# Nanobody mutations against a Thalassolituus RelE/ParE toxin

The target was a type II toxin-antitoxin system RelE/ParE family toxin from Thalassolituus.

Target sequence: MNGFRVSNAAMNDLRGVAACTERTWGGQQRRDYLRRIDETFHFLANNPSLGSHCDYIAADLRKYPCGSHVIYYELDATGIFVVRVLHREMDVSAEIG

Starting nanobody (VHH), numbered sequentially: QVQLVESGGGLVQAGGSLRLSCAASGRPISSYIMAWFRQAPGKEREFVAAVLRWGGTNYADSVKGRFTISRDNAKNTVFLQMNSLKPEDTAVYYCAALDISRTGSGPLDNYYWGQGTQVTVSS

Co-folded model of the target and the binder:
């Protein structure tokens, strides 16, 4: 399948992205930005090997930039499993333990 | 449903440039993530570049900095500007449209494909 699943941690990350985007840019920009992230999940699900390897964090983890954020994911039988969605300036080692 | 026709391929010396075009018909390209793939003899078709509907672009590592994908929704056309070409870029280049509403299970099942255009880079 060329689909995706989203972890509980990534769902929480997305809620934070939504809140921050709305606070900074308003509700329309929040909706637009979340749509871009959703489209990117679909794109990765249909091209799962495109993300860069993140071996320094965990085997089989990949990363892919989207706007101000980075999508961290693994390959699985359904396509991809989205592990985290973190701001590109965050310390990834501290956030993914 | 969408029909894609590539053009602009040909023979070029290493270090040269080519610009590929992909004319779409039947459906507006604004509905799709648009991409270029390529296939060299004896190899599997490989991803080259994509432009998402919101405008984000993605490139295979082997072409980053040398190739640029763009789309013109008003002209229903996608482009691939290829600079600093190398012999290893020799391949048939395919325009592709990804329909994210499709539920195909294979790696490339959700793409619609053009017929391809040959690019040959001589040393």
């Amino acid at each position: 399948m060329n689909g995706f699943r989203v972890s509980n941690a990534a769902m929480n990350d997305l809620r934070g992205v939504a809140a921050c985007t709305e606070r900074t840019w308003g509700g329309q920009q929040r909706r637009d930005y979340l749509r871009r992230i959703d489209e990117t999940f679909h794109f990765l699900a249909n091209n799962p090997s495109l993300g860069s390897h993140c071996d320094y964090i965990a085997a089989d983890l990949r990363k892919y930039p989207c706007g101000s954020h980075v999508i961290y994911y693994e390959l699985d039988a359904t396509g991809i499993f989205v592990v985290r969605v973190l701001h590109r300036e965050m310390d990834v080692s501290a956030e993914i333990g | 449903q969408v029909q894609l026709v590539e053009s602009g391929g040909g023979l070029v010396q290493a270090g040269g440039s080519l610009r590929l075009s992909c004319a779409a018909s039947g459906r507006p390209i604004s509905s799709y993530i648009m991409a270029w793939f390529r296939q060299a003899p004896g190899k599997e078709r490989e991803f080259v570049a994509a432009v998402l509907r919101w405008g984000g672009t993605n490139y295979a590592d082997s072409v980053k900095g040398r190739f640029t994908i763009s789309r013109d929704n008003a002209k229903n056309t996608v482009f691939l500007q290829m600079n600093s070409l190398k012999p290893e870029d020799t391949a048939v280049y395919y325009c592709a449209a990804l329909d994210i509403s499709r539920t195909g299970s294979g790696p490339l099942d959700n793409y619609y494909w053009g017929q391809g255009t040959q690019v040959t880079v001589s040393s």

All structures and binding outcomes here were computed rather than measured, so treat them as informed guesses.

## The CDR loops at target E39, F43 and N47

The R53N+P107R variant was built from the starting design and was predicted to be a far weaker binder. R53 in CDR2 had lain against target E39, forming a salt bridge and a backbone hydrogen bond, while P107 in CDR3 had only grazed target N2 and N46. The variant could not be placed reliably on the target. Losing the positive charge beside E39 may have hurt, but so may replacing a proline that restricts the loop's shape.

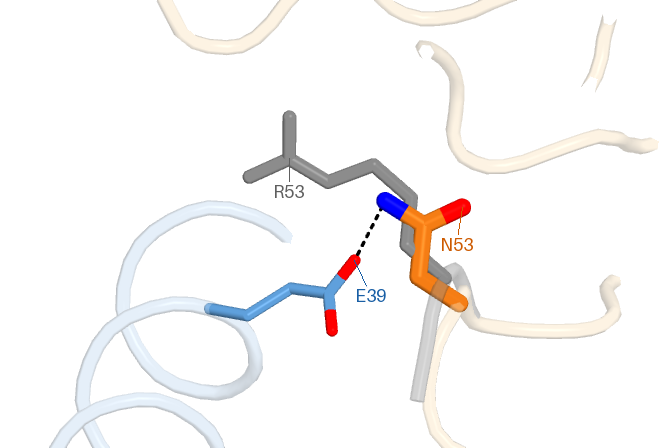
R53N beside target E39, with the old side chain in gray, the new one in orange and target residues in blue. Dashes in these pictures mark polar contacts in a single prediction; some don't hold up in repeat predictions, and the text doesn't count them.

I33V+S105R destabilized the modelled complex. In CDR1, V33 still rested on target E39 and F43 as isoleucine had, and in CDR3, R105 only brushed target M1 and N2, just like serine. Valine is one carbon smaller and may have filled the space less well, but the contacts did not explain the decline.

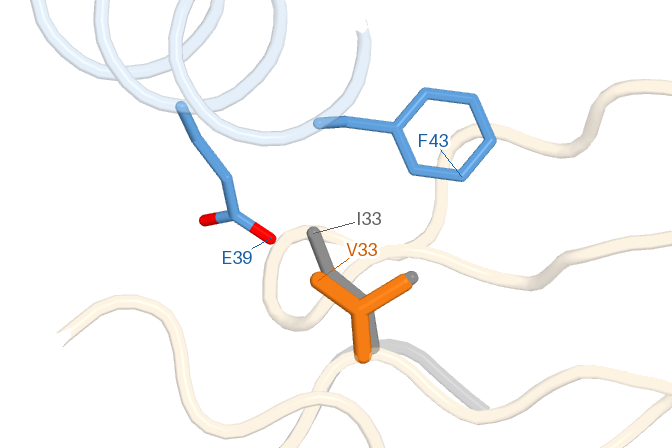
I33V with target E39 and F43.

Taken alone, Y111T was expected to bind far less tightly than the running best, still the starting design. Y111 in CDR3 had hydrogen-bonded to N47, in a target loop, and the variant had no dependable binding position. Threonine also carries a hydroxyl, but probably holds it too close to the backbone to stand in for tyrosine.

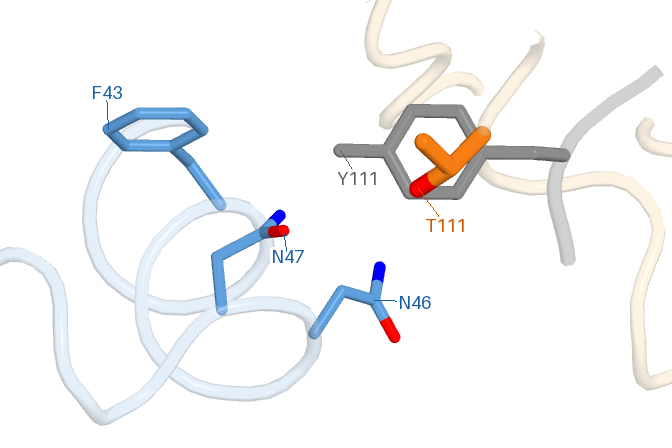
Y111T with target F43, N46 and N47.

L52E+G106Y probably impaired binding severely, according to the prediction. L52 in CDR2 had nestled against target E39, T40 and F43, and G106 in CDR3 had made a backbone hydrogen bond to target N2. No trustworthy complex emerged. Glutamate could be repelled by target E39, and tyrosine could crowd a loop built around glycine, so either mutation might have been responsible.

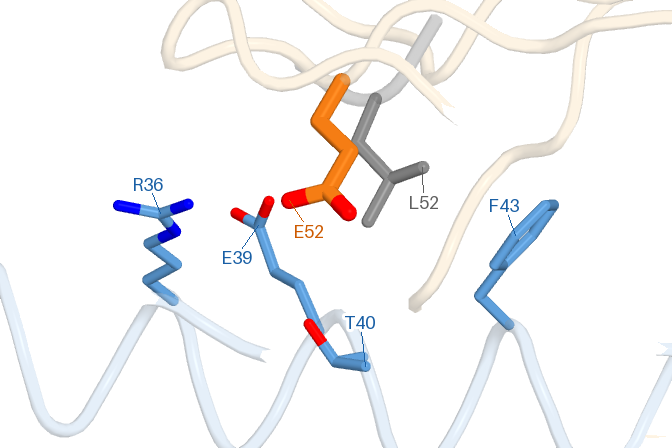
L52E with target R36, E39, T40 and F43.

## CDR2 and the far end of CDR3

The W54V+N58H variant, again made from the starting design, was predicted to be the stronger binder and became the running best. Both positions lie in CDR2. W54 had leaned on target R36 and E39, whereas the smaller V54 met R35 and R36 on the target's helical surface. H58 kept the asparagine's packing against target F43 and Y64 and its hydrogen bond to Y64, while binder L52 lost contact with F43. Histidine plausibly suits this aromatic patch because it combines a flat ring with hydrogen bonding, although neither mutation was tested alone. Both were carried forward.

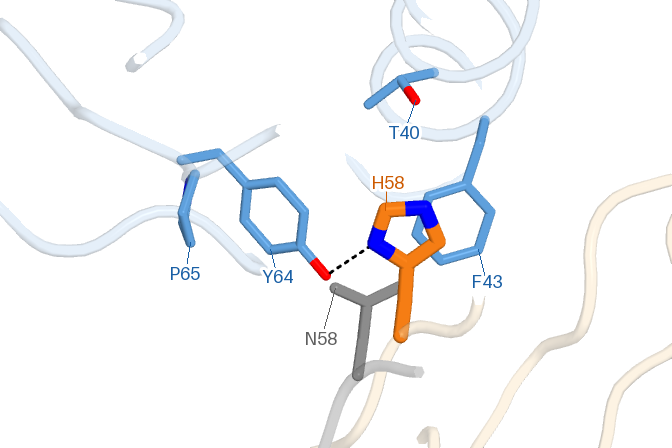
N58H with target T40, F43, Y64 and P65.

Y111H greatly destabilized the computed complex relative to the new running best. Histidine preserved the hydrogen bond to target N47 and added contact with target N46, but the backbone hydrogen bond between binder G106 and target N2 disappeared. Bonding to N47 was apparently not enough. The size and shape of tyrosine may also have helped position CDR3.

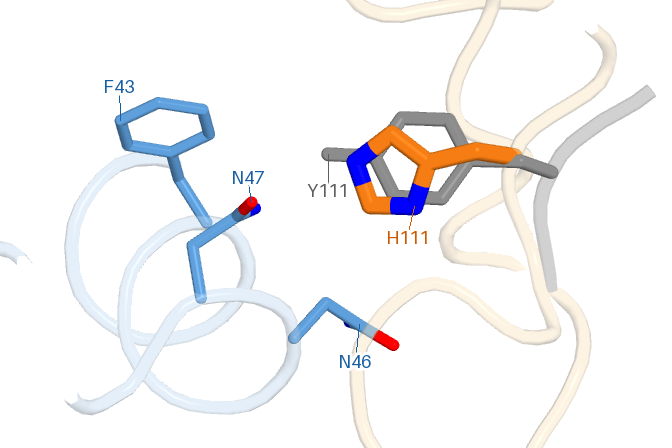
Y111H with target F43, N46 and N47.

As a pair, G56L+Y111L was expected to bind much less tightly than the running best. G56 in CDR2 had scarcely reached target R36, and Y111 had bonded to target N47. The variant's placement was too uncertain to read new contacts. A leucine side chain cannot hydrogen-bond, and the earlier changes at 111 suggested that losing tyrosine could suffice, though bulk at 56 may have contributed.

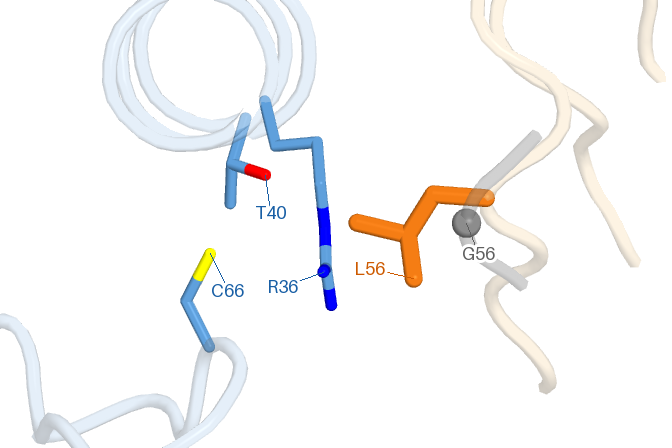
G56L with target R36, T40 and C66.

N110K was predicted to impair binding badly. N110 in CDR3 had hydrogen-bonded to target N46, which the lysine only skimmed. Two asparagine amides can pair at short range, each able to donate and accept. Lysine is longer, charged and only a donor, so it probably could not reproduce that geometry.

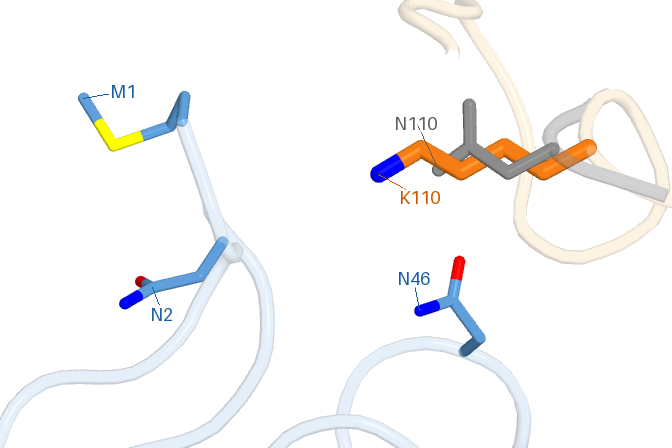
N110K with target M1, N2 and N46.

Built from the running best, G56A+Y111M came out as a much weaker binder in the calculation. Glycine's faint contact with target R36 and tyrosine's bond to target N47 gave way to a complex with no well-defined arrangement. Alanine is a small addition, while methionine lacks both the ring and the hydroxyl of tyrosine. That made position 111 the likelier cause, without clearing position 56.

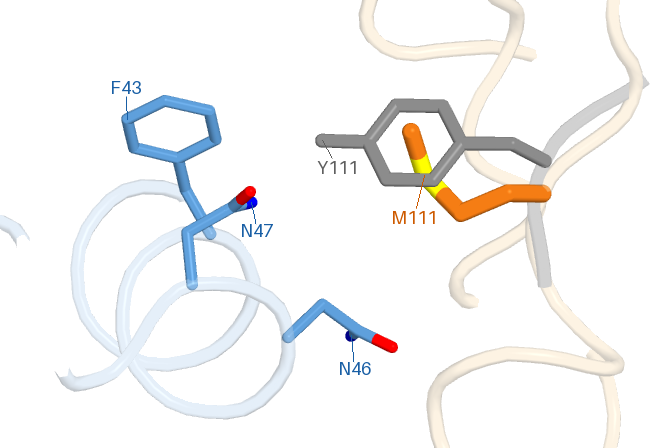
Y111M with target F43, N46 and N47.

## Around target R36, E39, F43 and N46

L52N strongly destabilized the predicted complex. In the running best, L52 had sat against target E39, and with asparagine there the nanobody found no convincing position. The two side chains are fairly close in size, which suggested that leucine's nonpolar surface mattered. Even a charged neighbor like glutamate offers methylene groups to pack against.

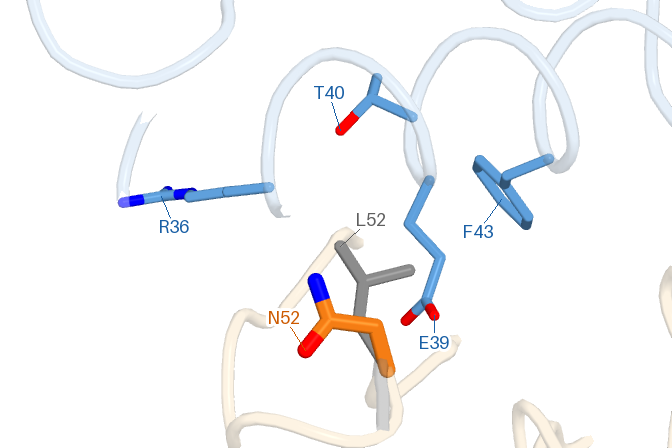
L52N laid onto the earlier design's pose, with target R36, E39, T40 and F43.

Taken together, G56E+G104A was expected to bind less tightly than the running best. E56 turned a marginal contact with target R36 into packing and a salt bridge, and A104 in CDR3 retained glycine's backbone hydrogen bond to target N2. These contacts looked favorable and did not account for the loss. One possibility is that either glycine allowed a backbone shape that its replacement strained.

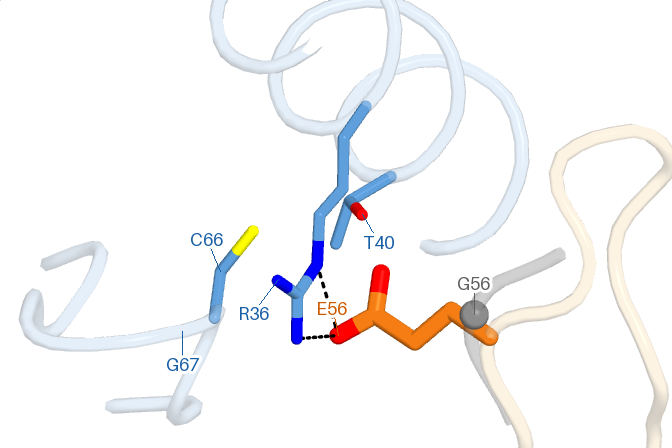
G56E with target R36, T40, C66 and G67.

R53K+N110Q probably impaired binding heavily, going by the model. R53 had held target E39 through packing, a salt bridge and a backbone hydrogen bond, and N110 had bonded to target N46. The variant gave no reliable geometry. Both swaps are conservative, but lysine lacks arginine's flat guanidinium group and glutamine pushes the amide one carbon farther out. Exact shape seemed to matter at one or both sites.

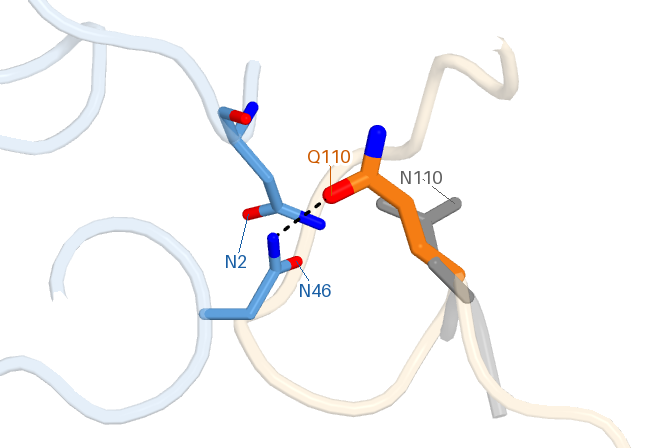
N110Q with target N2 and N46.

The L52R variant of the running best was computed to be by far the weaker binder. Since leucine had touched target E39, a positive charge might look attractive here, yet no credible binding mode appeared. As with asparagine and glutamate, the likely problem was a polar group in a place better suited to a compact hydrophobic one.

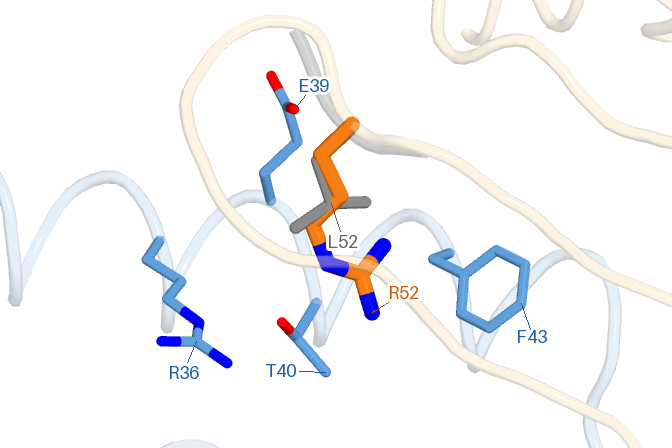
L52R laid onto the earlier design's pose, with target R36, E39, T40 and F43.

A50M sharply destabilized the modelled complex. M50 in CDR2 still touched target F43, as alanine had, but binder I33 and H58 both lost their contact with that ring. New packing of binder L52 on target R36 and a hydrogen bond from H58 to target T40 did not compensate. The longer side chain probably acted as a wedge, keeping its neighbors off F43.

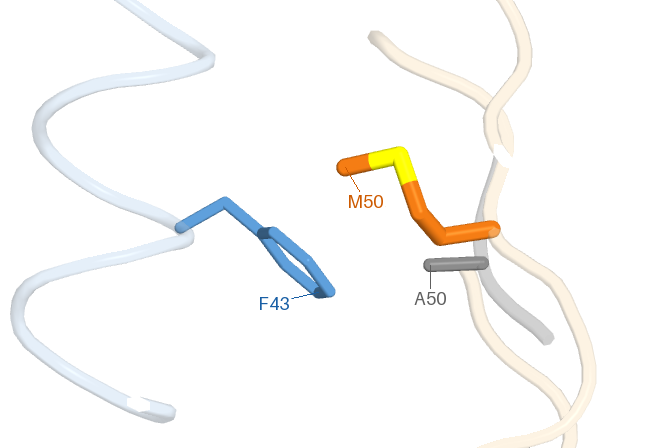
A50M with target F43.

In combination, L52E+G104A was expected to bind far less tightly than the running best. L52 had contacted target E39 and G104 had made a backbone hydrogen bond to target N2, but the variant could not be positioned with confidence. G104A had already appeared in a variant with a milder loss, so suspicion fell mainly on placing a carboxylate next to E39.

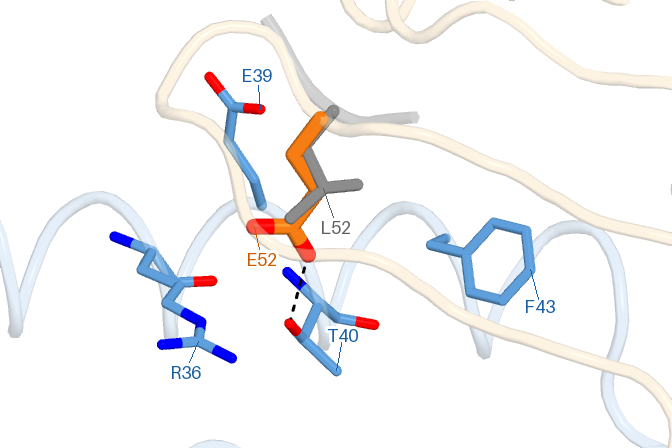
L52E with target R36, E39, T40 and F43.

## CDR3 at the target's N-terminus and H42

G104W probably made no real difference to predicted binding, and it was not kept. In place of glycine's bond to target N2, W104 formed a backbone-to-backbone hydrogen bond with target M1, bonded to the backbone of target A45, and lay across target N2, G3, A45, T78 and G79. Binder P107 also reached target P48, and binder L108 made a backbone-to-backbone bond with target N46. However, binder G106 and N110 lost their hydrogen bonds to target N2 and N46, respectively. The loop seemed to have traded one set of interactions for another of similar worth.

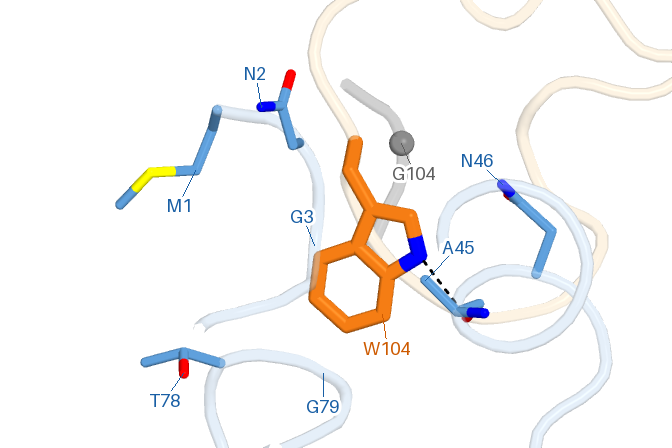
G104W, with the old binder laid onto the new pose, among target M1, N2, G3, A45, N46, T78 and G79.

The S105G+G106I variant was built from the running best and was predicted to be the weaker binder. Position 105 stayed at the fringe of target N2, while I106 lost the backbone hydrogen bond that glycine had made to it. Binder H58 gained a hydrogen bond to target T40 and binder P107 met target P48, without offsetting the decline. A beta-branched isoleucine may have disfavored the loop's shape, though extra flexibility at 105 could also have cost something.

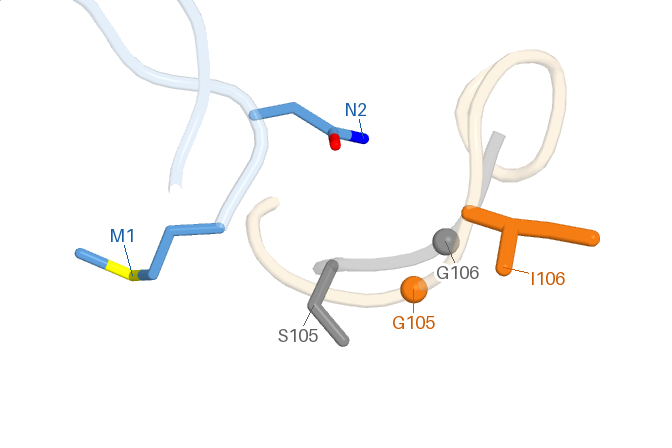
S105G+G106I with target M1 and N2.

I100Y stabilized the predicted complex and became the running best. I100 in CDR3 had rested on target H42. Tyrosine kept that contact and extended to target E39, packing against it and forming a hydrogen bond. Its ring plausibly suits the histidine while its hydroxyl can donate to the carboxylate. Binder R53 lost its salt bridge to E39, so the gain came despite giving up that charge pair.

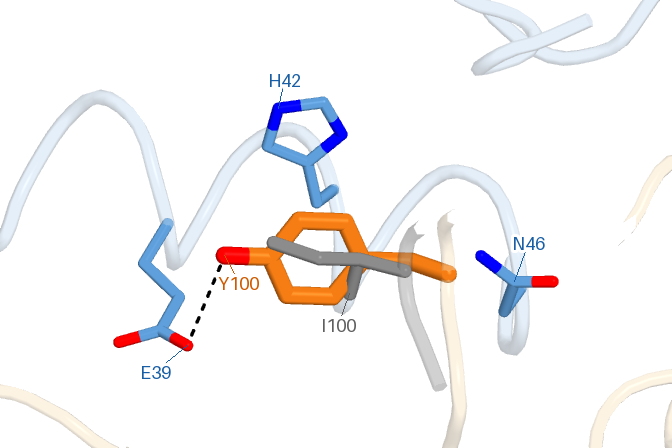
I100Y with target E39, H42 and N46.

## The interface as a whole

The best design overall carried W54V+N58H+I100Y. It was predicted to bind far better than the starting nanobody, with moderate confidence in the modelled interface.

Final sequence: QVQLVESGGGLVQAGGSLRLSCAASGRPISSYIMAWFRQAPGKEREFVAAVLRVGGTHYADSVKGRFTISRDNAKNTVFLQMNSLKPEDTAVYYCAALDYSRTGSGPLDNYYWGQGTQVTVSS

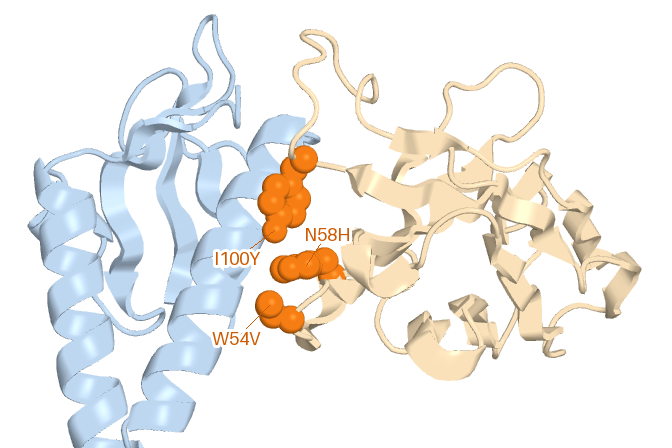
The final complex, with the target in pale blue, the binder in pale orange and the side chains that differ from the start as orange spheres.

The predictions favored a binder that fitted closely around target F43 and supplied well-placed hydrogen bonds nearby. Binder I33, framework F47, A50, H58 and L98 surrounded that ring, and position 50 appeared to need a small side chain. At target E39 and H42, the preferred residues were a nonpolar leucine at binder position 52 and a tyrosine at 100, with R53 retaining its packing and backbone hydrogen bond to E39. Binder V54 and H58 were favored as a pair, valine against target R35, R36 and E39, and histidine bonded to target Y64. At target N46 and N47, the predictions preferred the short amide of binder N110 and the full phenol side chain of Y111.

They argued against polar or charged residues at binder position 52, bulk at 50, and every replacement tried at 110 and 111. Changes at 33, 53, 56 and 105 to 107 appeared only in pairs that fared worse, so the case against each is less certain. Position 104 tolerated tryptophan but gained nothing from it, and added contacts or a new salt bridge were not in themselves enough to improve predicted binding.